# Reading a nanobody interface on an Alistipes phosphatidyltransferase

The target is a CDP-alcohol phosphatidyltransferase from Alistipes, or possibly one domain of it.

Target sequence: MYTTAYNQFAKEIAHYITYHCDGVNEGFEIFHDGYIAFVNYEAEYREVRGGDSYCGMWEMASELVSERTTVEAVWDEKGNEYPEIAEALQILLN

The binder is a 119-residue nanobody (VHH), numbered sequentially along its chain rather than by an antibody scheme.

Starting sequence: QVQLVESGGGLVQAGGTLKLSCAASGSTSSIKYMAWYRQAPGKQRELVASILSSGSTHYADSVKGRFTISKDNAENTLYLRMNSLKPEDTAVYYCKAFSRYDSRYGSYWGQGTQVTVSS

Computed backbone of the complex, before any changes:
Amino acid sequence: MYTTAYNQFAKEIAHYITYHCDGVNEGFEIFHDGYIAFVNYEAEYREVRGGDSYCGMWEMASELVSERTTVEAVWDEKGNEYPEIAEALQILLN
Amino acid sequence: QVQLVESGGGLVQAGGTLKLSCAASGSTSSIKYMAWYRQAPGKQRELVASILSSGSTHYADSVKGRFTISKDNAENTLYLRMNSLKPEDTAVYYCKAFSRYDSRYGSYWGQGTQVTVSS
């Protein structure tokens, strides 16, 4: 598999996750060079108490327990599916 | 399984308005993505508009500002309101759903509804 052809596509997906996902998501679309990736990002957090909270002040913190990015499908704007591109993106995002 | 049935197509004069409907049935709670595509005679099928289960929407540049996609989750029905119709909007319009079924995702398509815009 020639992964450099899809590096920028994968970077756009990762960038979206970093700046636009805040935990469990139902999915999102990323458009790149006439392709559309449907990506699902899931994250599980637990609440932890960061240090001592005293005098009525609570410090609330969340610790990431697990996360999973799944490239569910890649289509083009004609509705054709490209499972080979979905697989390449999945490898790049693991 | 998901079944999709489009309706609301027809003949309309340029500048007119139509509202397309796509009724979804079956395992509809697992639908993550719905979209309208269209295919004009002699052309390849193209995405018109899409909507995620979150409510986020996307439109093709050729229809932005004129078409509105929406979904009624209670009735499991996808809509496309088409304003300011042009002859180049003439096409068969297809409903698409992307849904999880038994640990898998798959695309489901309706049979299409004809829209004809006369000048």

The site lies mostly on strands, where the target's aromatic F28, F31, F38 and W75 sit among the acidic E29 and E72, with A73 alongside. Loops add E26, E77, K78, G79 and E81. The nanobody's CDRs cover the strands, while its framework meets the loop from E77 to G79. All structures and binding effects here are computed, so they may be mistaken.

## 1. Y33S + L52I

What happens with Y33S in CDR1 and L52I in CDR2? Predicted binding is greatly improved, and this candidate becomes the running best.

Serine keeps the tyrosine's hydrogen bond to the target's E29 and its contact with F38, but gives up W75. Isoleucine stays against the target's F28 and E29 while leaving F38, and the binder's S53 settles against E26. A smaller residue at 33 may let the surfaces fit more easily, though neither mutation can be credited alone.

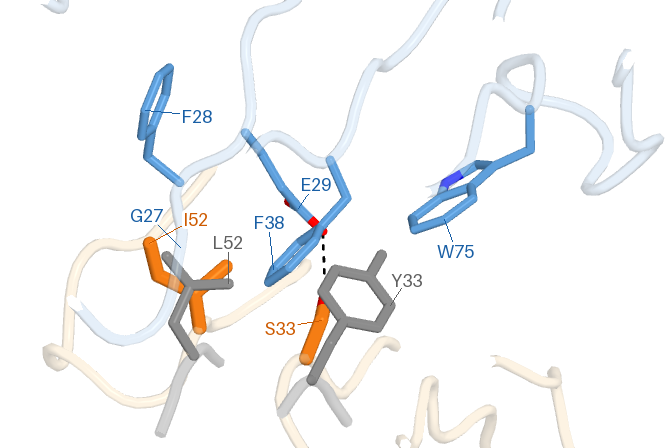
Y33S and L52I near the target's F28, E29, F38 and W75, with old side chains gray, new ones orange and target residues blue. Dashes in these pictures mark polar contacts in a single prediction; only those that persist from model to model count as bonds in the text.

## 2. S33R + S50V + S53Q + K96R

How does the running best take S33R + S50V + S53Q + K96R? Computed binding drops sharply.

The candidate has no reliable placement on the target, so its new contacts are unknown. The binder's S33 and S53 donate or accept hydrogen bonds at E29 and E26, whereas S50 and K96 only graze the target. Arginine suits an acidic neighbor in charge, but may be too long here.

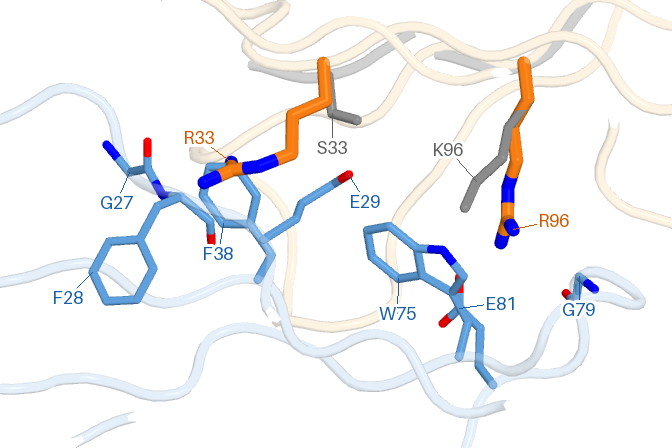
S33R and K96R laid onto the earlier design's pose, near the target's E29, F38 and W75.

## 3. S33N + H58F

What about S33N with H58F in CDR2? The pair is predicted to weaken binding greatly.

Asparagine could in principle inherit serine's bond to the target's E29, and phenylalanine could replace histidine against F31. Yet no dependable complex emerges, and either mutation could be responsible.

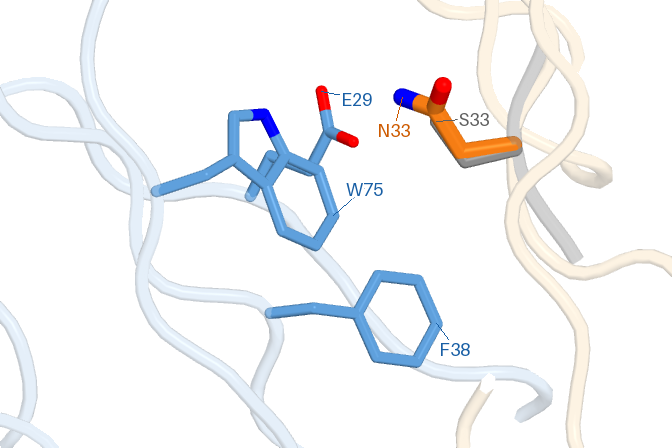
S33N laid onto the earlier design's pose, beside the target's E29, F38 and W75.

## 4. K32W + S33N + S53R + Y105F

Where does K32W + S33N + S53R + Y105F lead? It is predicted to destabilize the complex severely, leaving the binding mode unresolved.

In the running best, K32 and S33 both touch the target's F38, so enlarging them together may crowd it. The candidate also replaces the serine bonded to E26 and removes the Y105 hydroxyl, the likely source of a hydrogen bond to the target's N40.

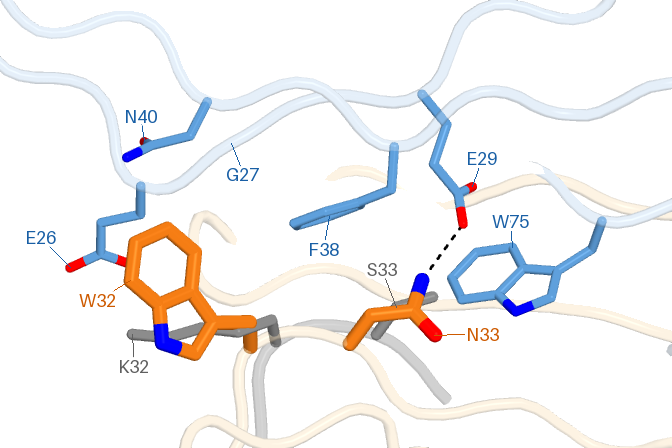
S33N and K32W near the target's E29, F38 and N40.

## 5. K32W + S53T + F98S + S107H

And if K32W comes with S53T + F98S + S107H? Computed binding goes far down, with no trustworthy pose.

The binder's F98, in CDR3, lies against the target's F38, A73 and W75, a surface that serine is too small to cover. That is a plausible cost, but the serines bonded to E26 and E81 change too.

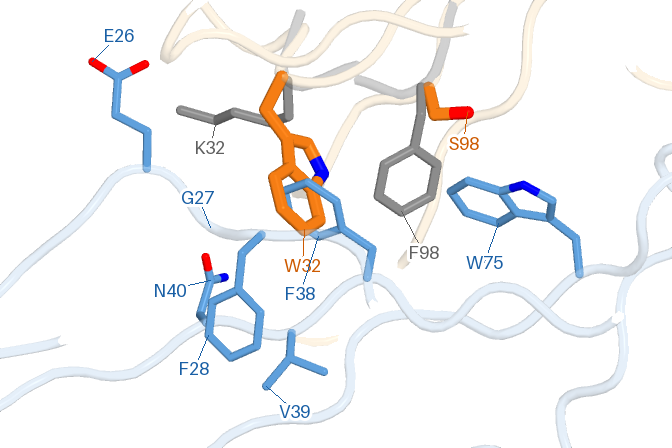
F98S and K32W laid onto the earlier design's pose, near the target's F38, N40 and W75.

## 6. S33R + I52L + K96I + Y105F

What does S33R + I52L + K96I + Y105F do? Predicted binding is heavily reduced, and the arrangement of the partners is uncertain.

Leucine returns to the position facing the target's F28 and E29, K96 loses its charge near W75, and Y105 loses its hydroxyl. Every candidate that enlarges S33 has fared poorly, which suggests limited room there, although each carries other mutations.

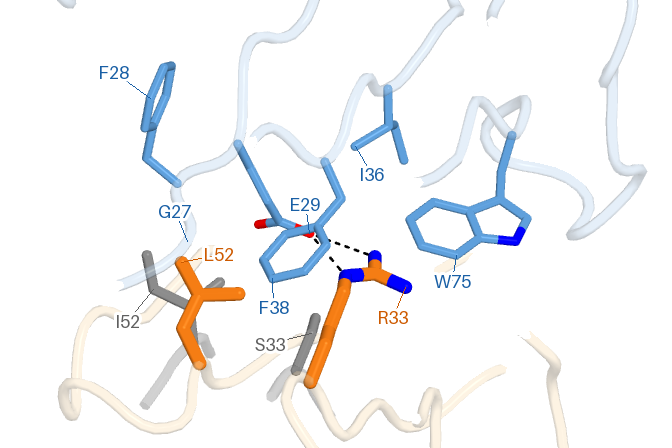
I52L and S33R near the target's F28, E29, F38 and W75.

## 7. K32R + I52L + S53P + H58K

With S33 left in place, how does K32R + I52L + S53P + H58K fare? It is predicted to weaken binding by a wide margin.

Proline cannot make serine's side-chain bond to the target's E26 and constrains the CDR2 backbone, while lysine removes the ring next to F31. Without a credible pose, the milder K32R and I52L cannot be judged separately.

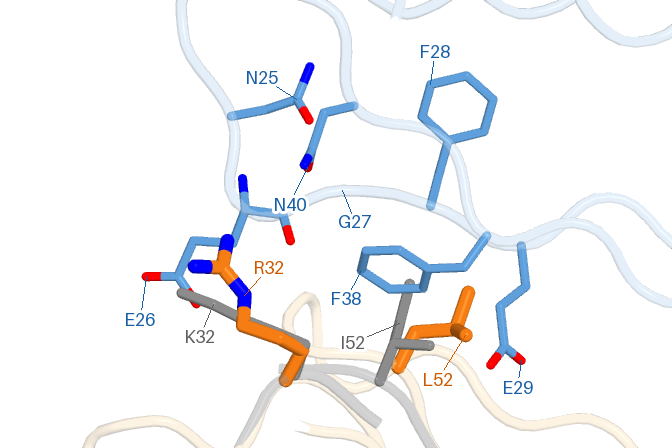
I52L and K32R laid onto the earlier design's pose, near the target's F28, E29 and F38.

## 8. S53D + H58N + F98I + S107P

What follows from S53D + H58N + F98I + S107P? Computed binding falls steeply, and the nanobody finds no settled position.

Aspartate would set a negative charge beside the target's E26, and proline removes the hydroxyl that can bond to E81. The binder's rings against F31 and F38 disappear as well, so there are several possible causes.

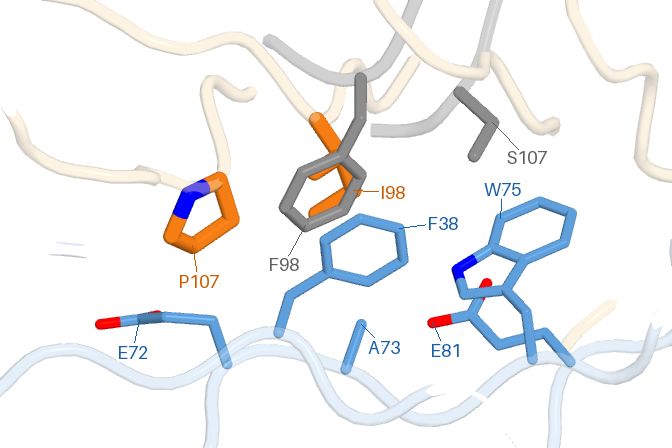
F98I and S107P near the target's F38, A73, W75 and E81.

## 9. F98M

What does F98M do on its own? This single mutation is predicted to destabilize the complex greatly.

Methionine is hydrophobic and similar in size to phenylalanine, yet the candidate cannot be placed with confidence. The likely lesson is that the target's F38, A73 and W75 need a flat, rigid ring against them, and a flexible chain is a poor substitute.

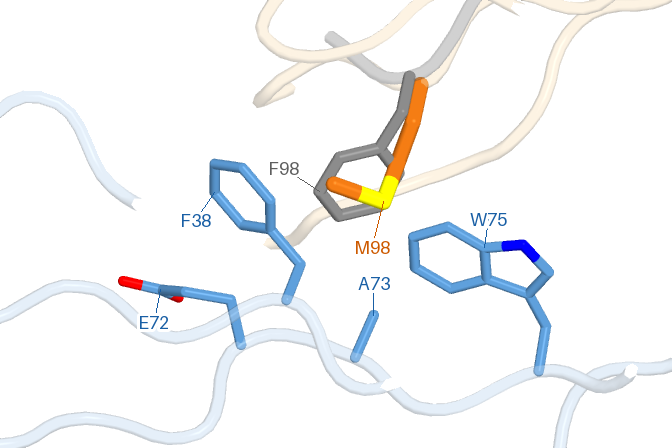
F98M among the target's F38, E72, A73 and W75.

## 10. H58N + F98V

How about H58N + F98V? Predicted binding is much reduced, again without a reliable structure.

Valine is short and branched, and would probably leave much of the target's F38 and W75 uncovered. This agrees with F98M, although the loss of histidine beside F31 may contribute.

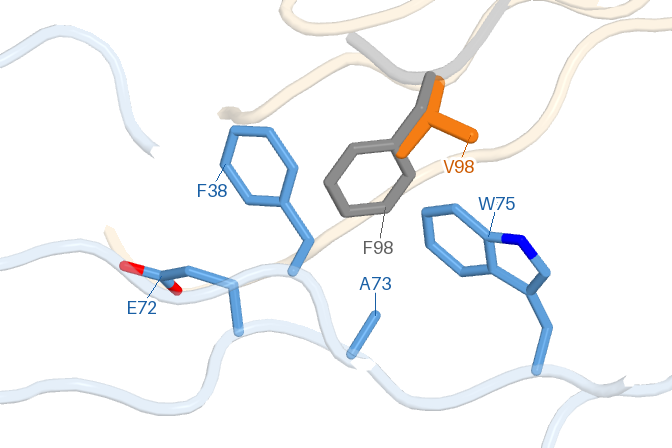
F98V laid onto the earlier design's pose, near the target's F38, A73 and W75.

## 11. I52V

What is the effect of trimming one carbon with I52V? Predicted binding is essentially unchanged, and I52 stays.

Valine keeps contact with the target's E29 and trades F28 for F38, while the neighboring S53 loses its hydrogen bond to E26. Position 52 seems to accept either branched residue, and that bond appears dispensable in this setting.

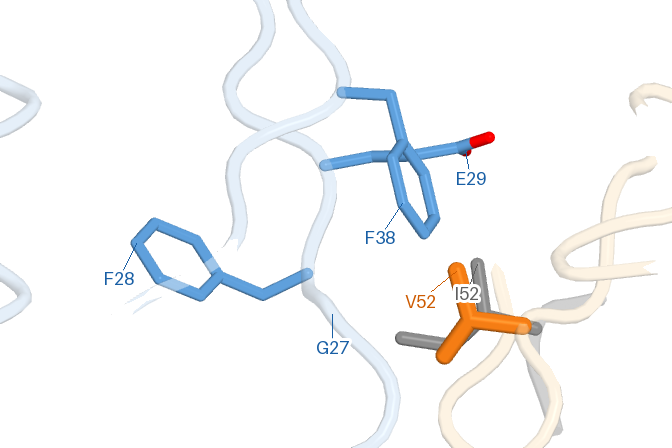
I52V beside the target's F28, E29 and F38.

## 12. S107N

What comes of S107N in CDR3? Computed binding goes up, making this the running best.

Both serine and asparagine form a hydrogen bond to the target's E81. The longer amide might reach the carboxylate at a better angle, but the contacts themselves do not explain the gain.

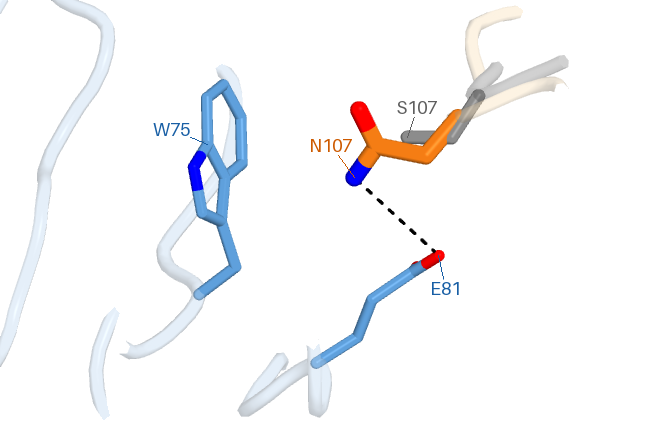
S107N near the target's W75 and E81.

## 13. R100F

How does CDR3 respond to R100F? Computed binding stays about level, so R100 is retained.

Arginine only brushes the target's E72, whereas phenylalanine rests against it. The added contact may be offset by losing a positive charge near an acid, or the position may simply matter little at this stage.

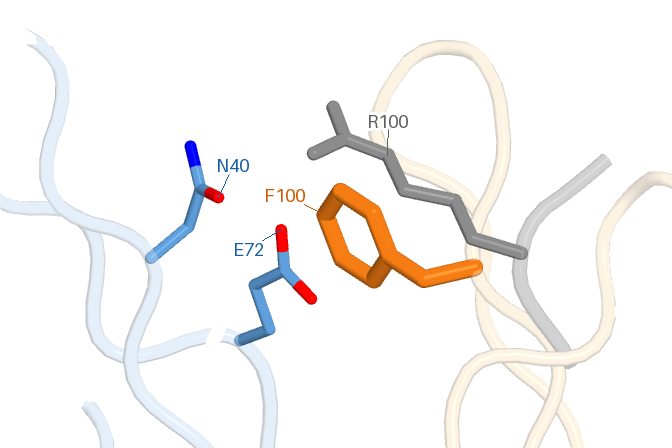
R100F near the target's N40 and E72.

## 14. K32Q + I52V + R100V + N107Y

What happens when K32Q + I52V + R100V + N107Y are combined? Predicted binding is drastically reduced, and no clear pose remains.

I52V was neutral alone, so suspicion falls on the others or on the combination. The binder loses positive charge at 32 and 100, facing an acidic site, and a bulky tyrosine replaces the amide bonded to the target's E81.

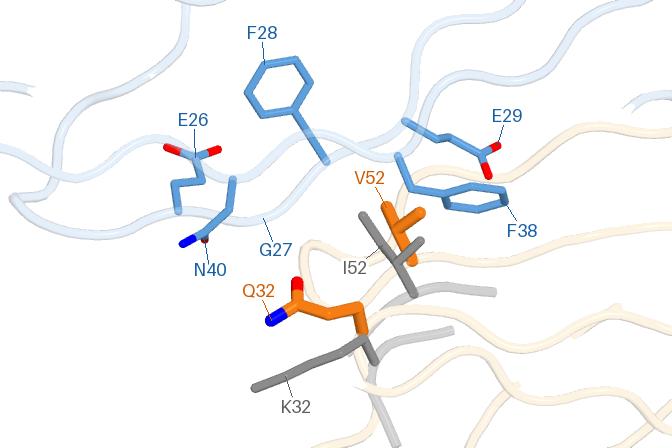
I52V and K32Q near the target's F28, E29 and F38.

## 15. K32R + S103Q + Y105N + N107F

What about K32R + S103Q + Y105N + N107F? The set is predicted to strengthen binding, and all four mutations enter the running best.

R32 keeps lysine's contact with the target's F38 and adds a salt bridge to E72. N105 bonds to the backbone of E72, where tyrosine leaned on that residue. F107 exchanges the hydrogen bond to E81 for contact with A73, W75 and E81, and the binder's I52 now reaches F38. Position 103 has no lasting contact before or after. Charge pairing and wider nonpolar coverage are both plausible contributors.

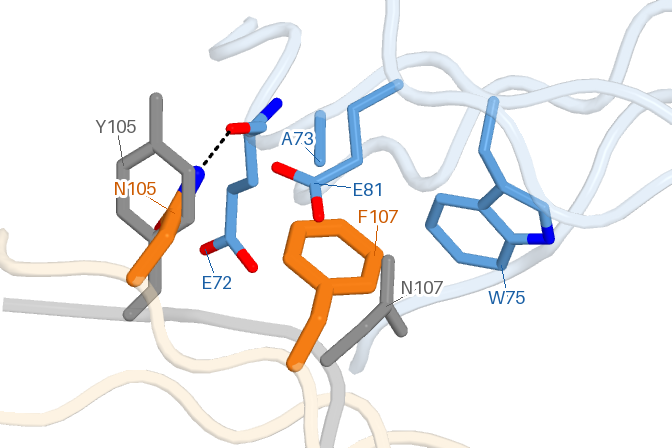
N107F and Y105N near the target's E72, A73, W75 and E81.

## 16. I52V + F98W + N105S + F107Y

Where does I52V + F98W + N105S + F107Y take this design? Computed binding goes down a long way, with no convincing complex.

The binder's F98 and F107 both lie against the target's A73 and W75, so enlarging the two rings may overfill that space. Serine may also be too short to keep the bond to E72's backbone. These effects cannot be separated.

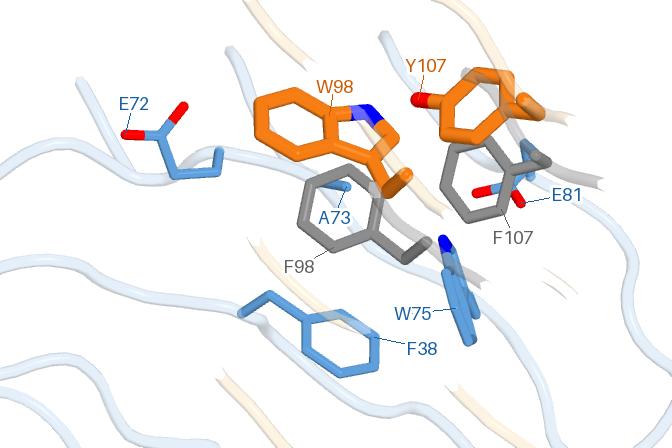
F98W and F107Y near the target's F38, A73, W75 and E81.

## 17. F107L

What does F107L change? Predicted binding is reduced, and F107 stays.

Leucine still touches the target's W75 and E81 but no longer reaches A73. Since nothing else is mutated, the phenyl ring's broader coverage is the likely advantage over leucine.

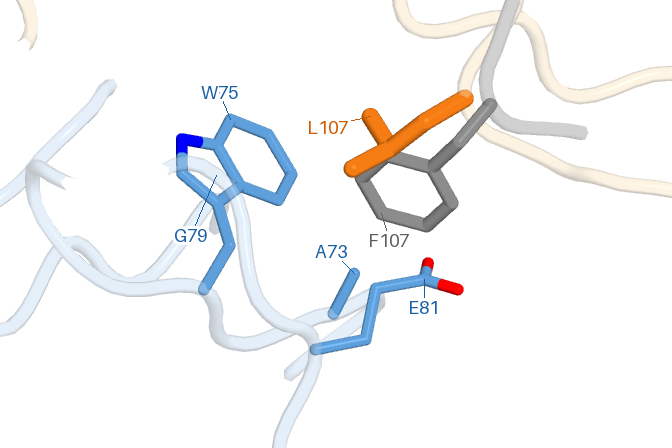
F107L near the target's A73, W75 and E81.

## What this target wants

The best design overall is candidate 15, carrying K32R + Y33S + L52I + S103Q + Y105N + S107F relative to the start. Its predicted binding is greatly improved, and its interface is modelled with confidence.

Final sequence: QVQLVESGGGLVQAGGTLKLSCAASGSTSSIRSMAWYRQAPGKQRELVASIISSGSTHYADSVKGRFTISKDNAENTLYLRMNSLKPEDTAVYYCKAFSRYDQRNGFYWGQGTQVTVSS

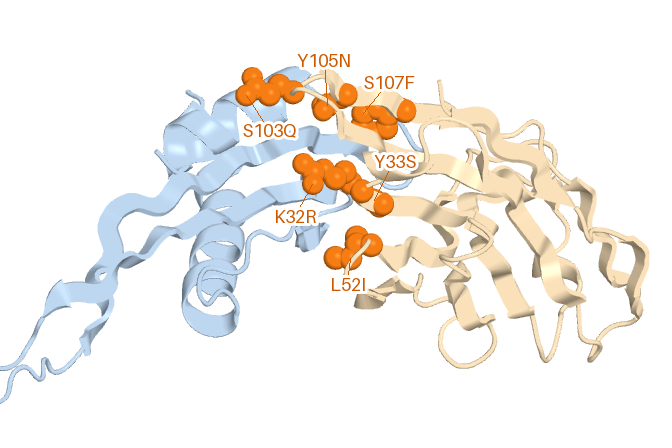
The whole final complex, with the target pale blue, the binder pale orange and side chains that differ from the start as orange spheres.

The predictions favor phenylalanine at binder positions 98 and 107, covering the target's A73 and W75, with F98 also reaching F38. These preferences have the most direct support, since F98M and F107L each lower computed binding alone.

Around the target's acids, the favored design offers positive or polar partners. R32 and R100 form salt bridges with E72, N105 bonds to its backbone, and the small S33 and S50 bond to E29. A branched hydrophobic residue suits position 52, and H58 meets F31. The framework, never mutated here, holds the target's D76 to G79 through Y37, Q44, R45, L47 and W109, partly by backbone hydrogen bonds.

The predictions argue most clearly against replacing either phenylalanine with an aliphatic chain. More tentatively, because the evidence comes from combined mutations, they disfavor enlarging S33, placing tryptophan at 32 or 98, using tyrosine at 107, and replacing H58.